Scientist: The target is a mycobacterial SCP2 domain-containing protein, or one domain of it: MHGGDVARAVTAPWELPERDMLLVLRGLMQFGSGSAYLRAGLSPHTDICAAIDVPEARPYVIHVHAGTAEFRVRRPGDRPDAVLRAPASTLALLLYQRIGPLTAARKGLRTVGGRRPWRALKLQSCFEPI

The starting design is a 90-residue minibinder: SLIEELKGIAGAVYHNIYLARLIRRNPPINREARREILRRIKRFIDRLMRQFIKVLESMSPEERAKVAALAERLYKAVKKFDEEFAEEEQ

Predicted starting complex, target first:
Amino acid sequence: MHGGDVARAVTAPWELPERDMLLVLRGLMQFGSGSAYLRAGLSPHTDICAAIDVPEARPYVIHVHAGTAEFRVRRPGDRPDAVLRAPASTLALLLYQRIGPLTAARKGLRTVGGRRPWRALKLQSCFEPI
Amino acid sequence: SLIEELKGIAGAVYHNIYLARLIRRNPPINREARREILRRIKRFIDRLMRQFIKVLESMSPEERAKVAALAERLYKAVKKFDEEFAEEEQ
């Protein structure tokens, strides 16, 4: 009872203005440590790298590896498993687990590159839901 | 490396306080859903603060001295946020 009801309540999307959603995404990617968001018990062998392409923002990378997570600006030498393109609001909601990948696709999320794009399917599950 | 870990956790706390304040001030969000989202964010901040304290306790006295001002500022920011959160529950 509690788990199911709580999970549905916390997945309800925030309806913040688009500029606020962009600032939330920028803050998530540029301040603090991505490792603070990782789930307890995640295997240190997990290695998933996703590039994040947002028209209004800098190119970002989320890289989970060796029991850590980096949220940072993409570098020229990065070789991501997947390149994801979406509006800032869609990406922020997806990263905070307010929407799932299917809802995100309906809201404009596209995979536009990467060497092993199927690895991005597991990325959301690496992080603690908020 | 412990100092950098501490700074990273603090950054995450500040960002989530910022997020909570944005959600609190957003009139289109259903009031009950807003309260539930804010409770979840507060719980996450509390978890981050427990992690912060664990890292701090593992540091040498010399290392703790280097981050004393940072820790004091963070505790004050969280205390202020907790007071605001308690008001929202009323």

How does it sit?

Colleague: Mainly on two helices. The first lays binder H15, L19 and I23 along a largely hydrophobic stretch that includes target W14, L16, V24 and Y96. The second puts binder F44 against target Y37 and I130, and pairs binder R47 with target E128. These structures, like the effect of every sequence change, are computed rather than measured.

Scientist: What does a candidate with binder replacements P28R and I37D do?

Colleague: P28, in the connecting loop, grazes target E15, and I37, on the second helix, rests on target W14. The pair is expected to help, so this becomes the parent, the design to build on. R28 hydrogen-bonds to the E15 backbone, while D37 stays against W14 and forms a salt bridge with target R98. Either new interaction could explain the gain.

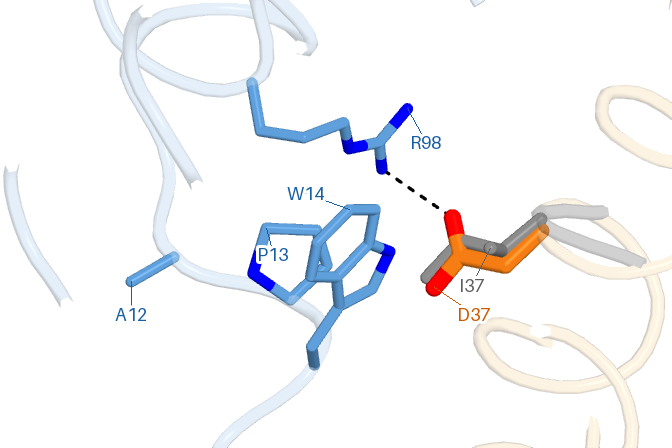
I37D near target W14 and R98, with the old side chain gray, the new one orange and target residues blue. In every panel, a dashed line is a polar contact in that particular model; the text follows the consensus of the predictions, so the two can differ.

Scientist: And G11S with R40K?

Colleague: G11, on the first helix, brushes target F31 and G32. R40, on the second, touches target I130, close to the similarly charged R98. The calculation strongly disfavors this candidate and finds no reliable pose. Serine may crowd the target loop, or lysine may lack arginine's reach.

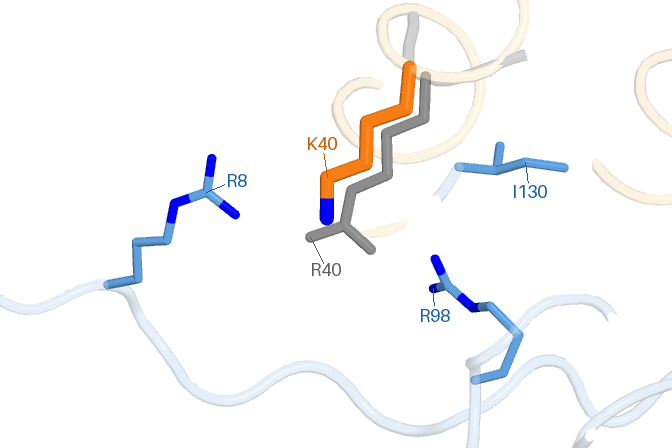
R40K beside target R98 and I130.

Scientist: Binder A12 meets target Y37, as F44 does along with I130. What about A12Q and F44D?

Colleague: They are expected to hurt badly, leaving the binder's placement uncertain. Polar groups on both sides of that tyrosine could be costly to bury.

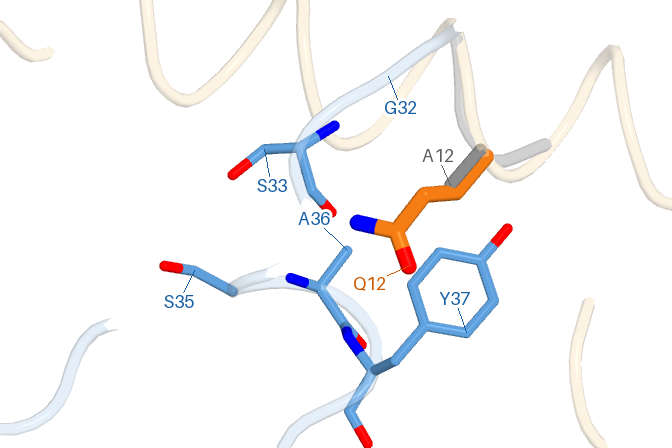
A12Q, overlaid on the parent's pose, near target S33 and Y37.

Scientist: Suppose we take D37A and F44H.

Colleague: D37 contacts target W14 and R98, and F44 covers target Y37 and I130. The candidate underperforms severely in silico, with no dependable complex. Alanine cannot make the salt bridge and histidine is more polar than phenylalanine, so either may be responsible.

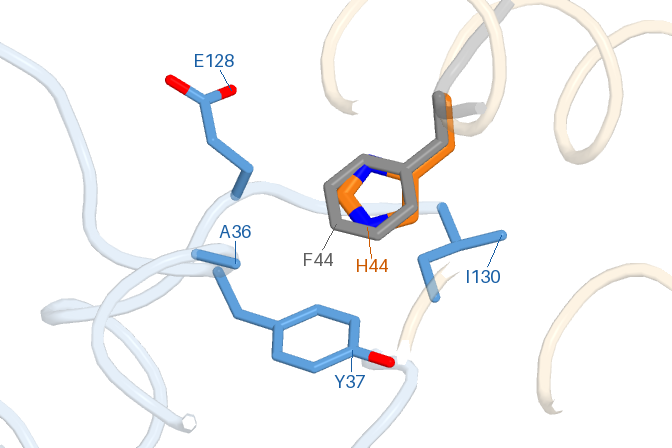
F44H beside target Y37 and I130.

Scientist: How about L22M with R40H?

Colleague: L22, on the first helix, lies against target L16 and D20, and R40 against target I130. This is heavily disfavored by the calculation, which cannot settle on an arrangement. Histidine may fall short of I130, though the more flexible methionine could also matter.

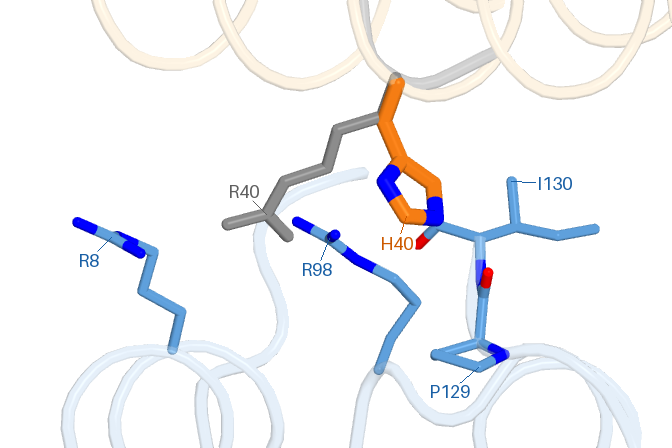
R40H, overlaid on the parent's pose, near target R98 and I130.

Scientist: Binder Y18 just skims target L23, while R47 has its salt bridge to target E128. What happens with Y18H and R47F?

Colleague: The pair underperforms by a wide margin in silico, and no convincing pose emerges. Phenylalanine offers the glutamate no countercharge, which is one plausible cause.

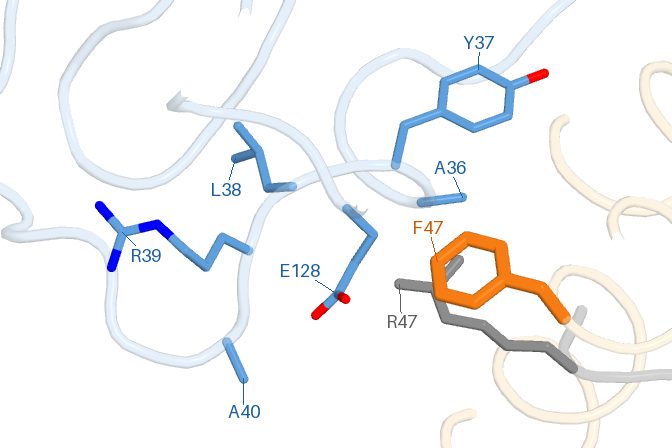
R47F near target A36 and E128.

Scientist: And R47L with Q51E?

Colleague: Besides R47's pairing with target E128, this involves Q51, which lightly touches target A36 from the second helix. It is expected to hurt a great deal, and the docking is uncertain. Removing a positive charge and adding a negative one probably suits the E128 neighborhood poorly.

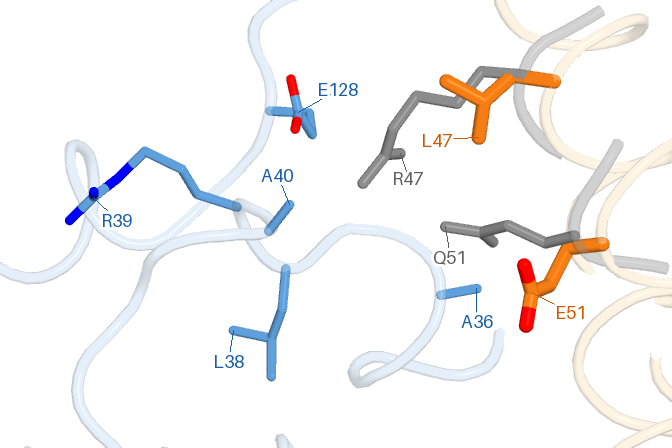
R47L and Q51E near target A36 and E128.

Scientist: What do D37F and R40W give?

Colleague: D37 sits at target W14 and R98, with R40 nearby on target I130. The calculation strongly disfavors the pair and yields no trustworthy pose. The salt bridge becomes impossible, and two large rings may not fit.

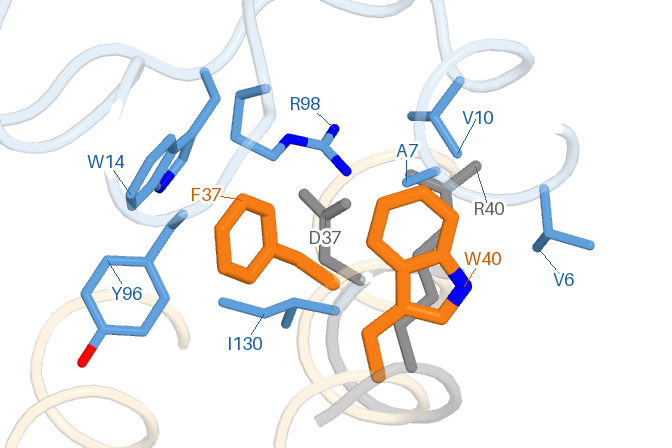
D37F and R40W among target V10, W14, R98 and I130.

Scientist: Binder F44 lies on target Y37 and I130, and L48, a turn along, on target A36. What of F44M and L48F?

Colleague: That candidate underperforms badly in silico. M44 keeps I130 but leaves Y37, which F48 now touches along with A36. Binder R47 loses its salt bridge, H15 its hydrogen bond to the target L28 backbone, and I29 its contact with target W14. Repacking here seems to disturb the wider interface.

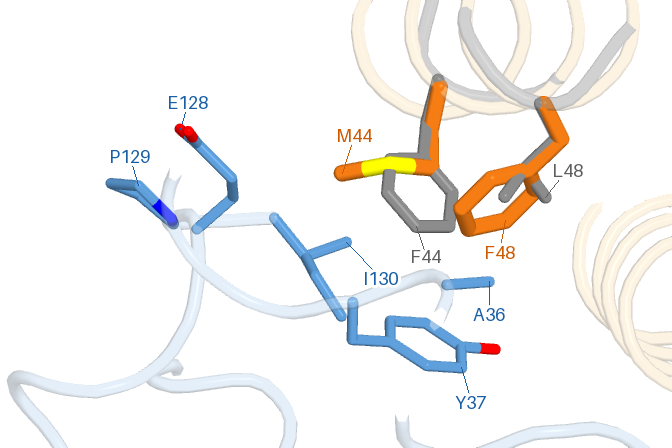
F44M and L48F beside target A36, Y37 and I130.

Scientist: And F44M together with R47H?

Colleague: These replace the ring on target Y37 and I130 and the partner of target E128. They are expected to hurt. M44 retains both contacts, but H47 leaves E128 and hydrogen-bonds to the target A36 backbone. Binder R28 gains a salt bridge with target E15, while I29 comes off target W14. The new interactions apparently don't repay the losses.

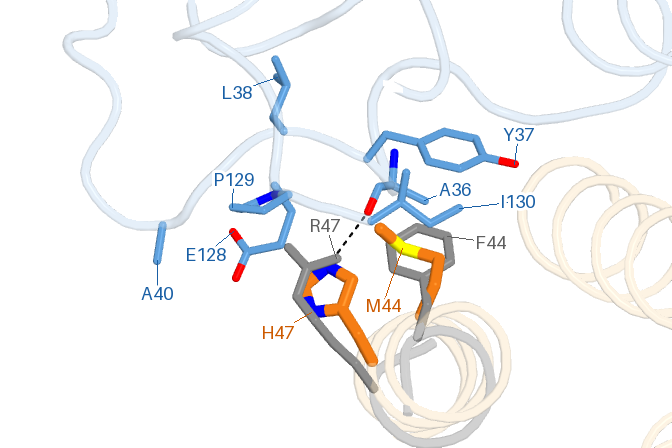
F44M and R47H near target A36, Y37, E128 and I130.

Scientist: How do G11W and R47I fare?

Colleague: G11 borders target F31 and G32, and R47 pairs with target E128. The candidate is sharply disfavored by the calculation, with no credible placement. Tryptophan may need more room than exists there, and isoleucine cannot supply the charge.

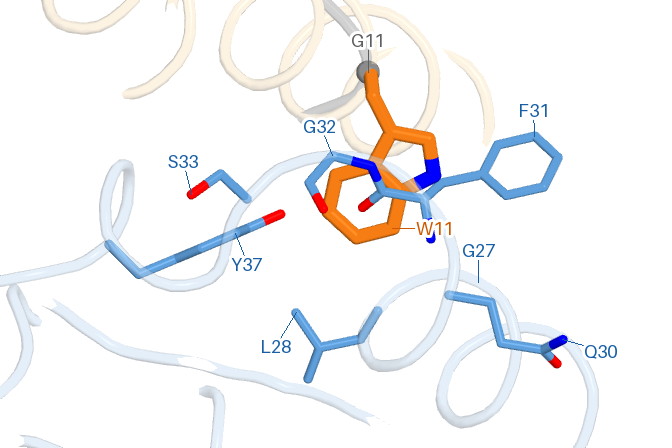
G11W, overlaid on the parent's pose, near target F31 and G32.

Scientist: What about F44Q with R47H, at the contacts to target Y37, I130 and E128?

Colleague: It underperforms severely in silico, without a reliable pose. It differs from the F44M and R47H candidate only at position 44, and that one keeps its pose and suffers less. This suggests the position needs a hydrophobic side chain.

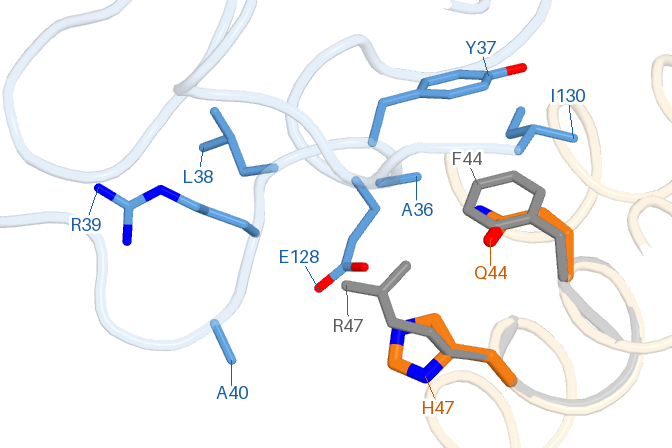
F44Q and R47H near target Y37, E128 and I130.

Scientist: And G11L with L19W?

Colleague: G11 skirts target F31 and G32, while L19 nestles among target W14, V24 and Y96. Together the replacements are expected to hurt greatly, and the binding mode is unresolved. Both add bulk, which could push the first helix away.

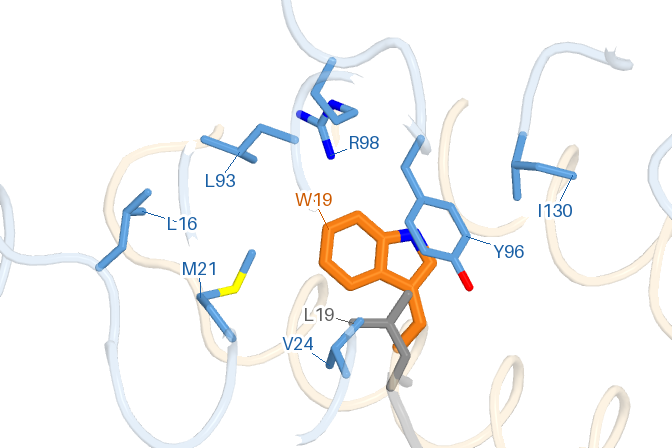
L19W among target L16, V24 and Y96.

Scientist: How do G8Q and L19I compare with the parent?

Colleague: G8 shares a backbone hydrogen bond with target S33, and L19 fills the space by target W14, V24 and Y96. The calculation strongly disfavors them and gives no firm pose. Glutamine may obstruct the close backbone approach, or isoleucine's branching may fit poorly.

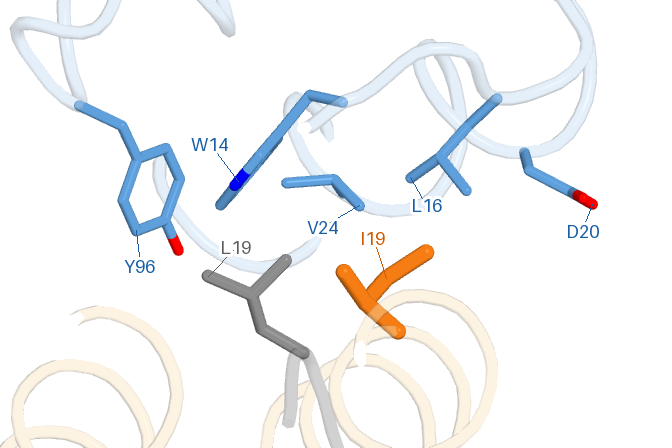
L19I beside target W14, V24 and Y96.

Scientist: What happens with H15N and Q51R?

Colleague: H15 lies over target V24, G27 and L28, hydrogen-bonding to Y96 and the V24 and L28 backbones. Q51 grazes target A36. This candidate outperforms the parent in silico and replaces it. N15 keeps G27 and the bonds to V24 and Y96, while R51 hydrogen-bonds to the A36 backbone. The binder's G8 bond to target S33 rearranges, and its A12 backbone now bonds to S33 too. Binder Y18 settles onto target L23, though L19 leaves V24. The smaller asparagine may reseat the helix, or the longer arginine may add an anchor.

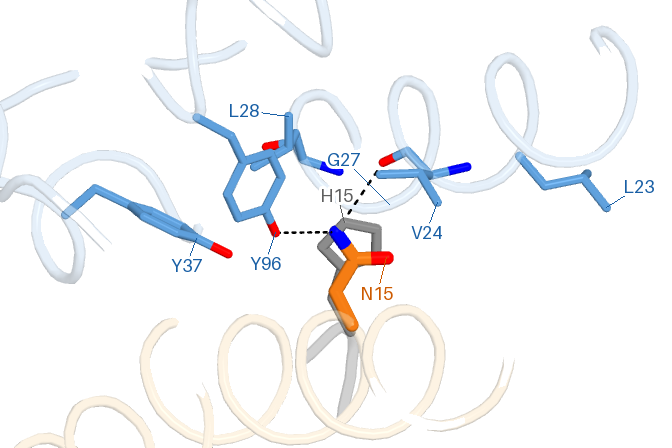
H15N near target V24, G27, L28 and Y96.

Scientist: From there, what about Y18L and E36D?

Colleague: Y18 now rests on target L23 and V24, whereas E36, on the second helix, has no lasting target contact. The pair is disfavored by the calculation, so the parent stays. L18 reaches only L23, D36 remains unengaged, and binder A12 loses its bond to target S33. Leucine probably covers this patch less well than a ring.

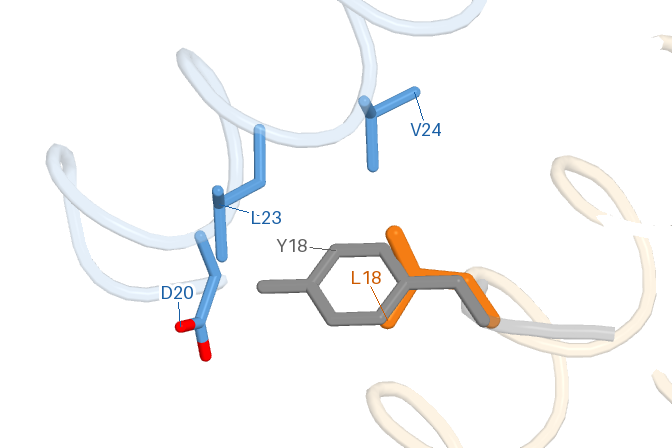
Y18L beside target L23 and V24.

Scientist: And Y18F with D37E?

Colleague: Y18 covers target L23 and V24, and D37 hydrogen-bonds to target W14 while pairing with R98. These replacements are expected to help and are kept. F18 preserves both contacts. E37 retains both polar interactions and also lies against target P13 and W14. Binder I23 shifts from W14 to P13 and I29 meets target A12 and P13, while R40 leaves target I130 and F44 loses a contact with target E128. Glutamate's extra length may improve the fit, though dropping the tyrosine hydroxyl could contribute.

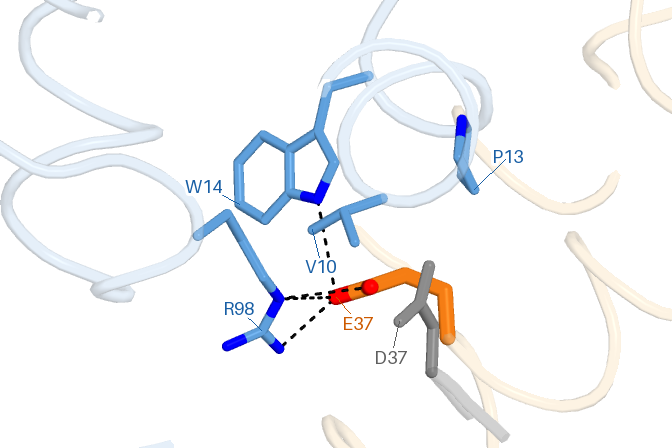
D37E beside target P13, W14 and R98.

Scientist: Which design is best overall?

Colleague: That one. It carries H15N, Y18F, P28R, I37E and Q51R, has a confidently predicted interface, and far outperforms the start in silico: SLIEELKGIAGAVYNNIFLARLIRRNPRINREARREELRRIKRFIDRLMRRFIKVLESMSPEERAKVAALAERLYKAVKKFDEEFAEEEQ

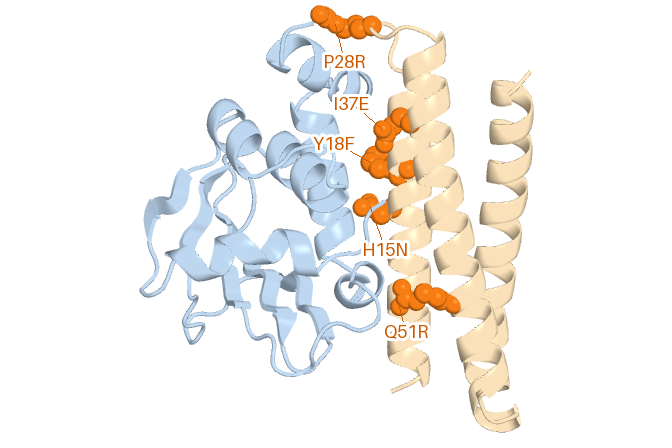
The final complex, with the target pale blue, the binder pale orange and side chains that differ from the start as orange spheres.

Scientist: So what does this target want from a binder?

Colleague: Since the replacements come in pairs, most single preferences are inferences. On the binder's first helix, the predictions favor small residues at 8, 11 and 12 near target F31 to S33, and a compact hydrogen-bonding residue at 15. They favor an aromatic ring at 18 over target L23 and V24, and leucine at 19 against target W14 and Y96.

On the second helix, they favor an acid at 37 for target W14 and R98, phenylalanine at 44 for Y37 and I130, arginine at 47 for E128, and leucine at 48 and arginine at 51 by A36. R40 appears worth keeping, although its final contacts don't explain why. The calculation disfavors candidates that add bulk at 11 or 19, make 44 polar, or remove the charge at 37 or 47.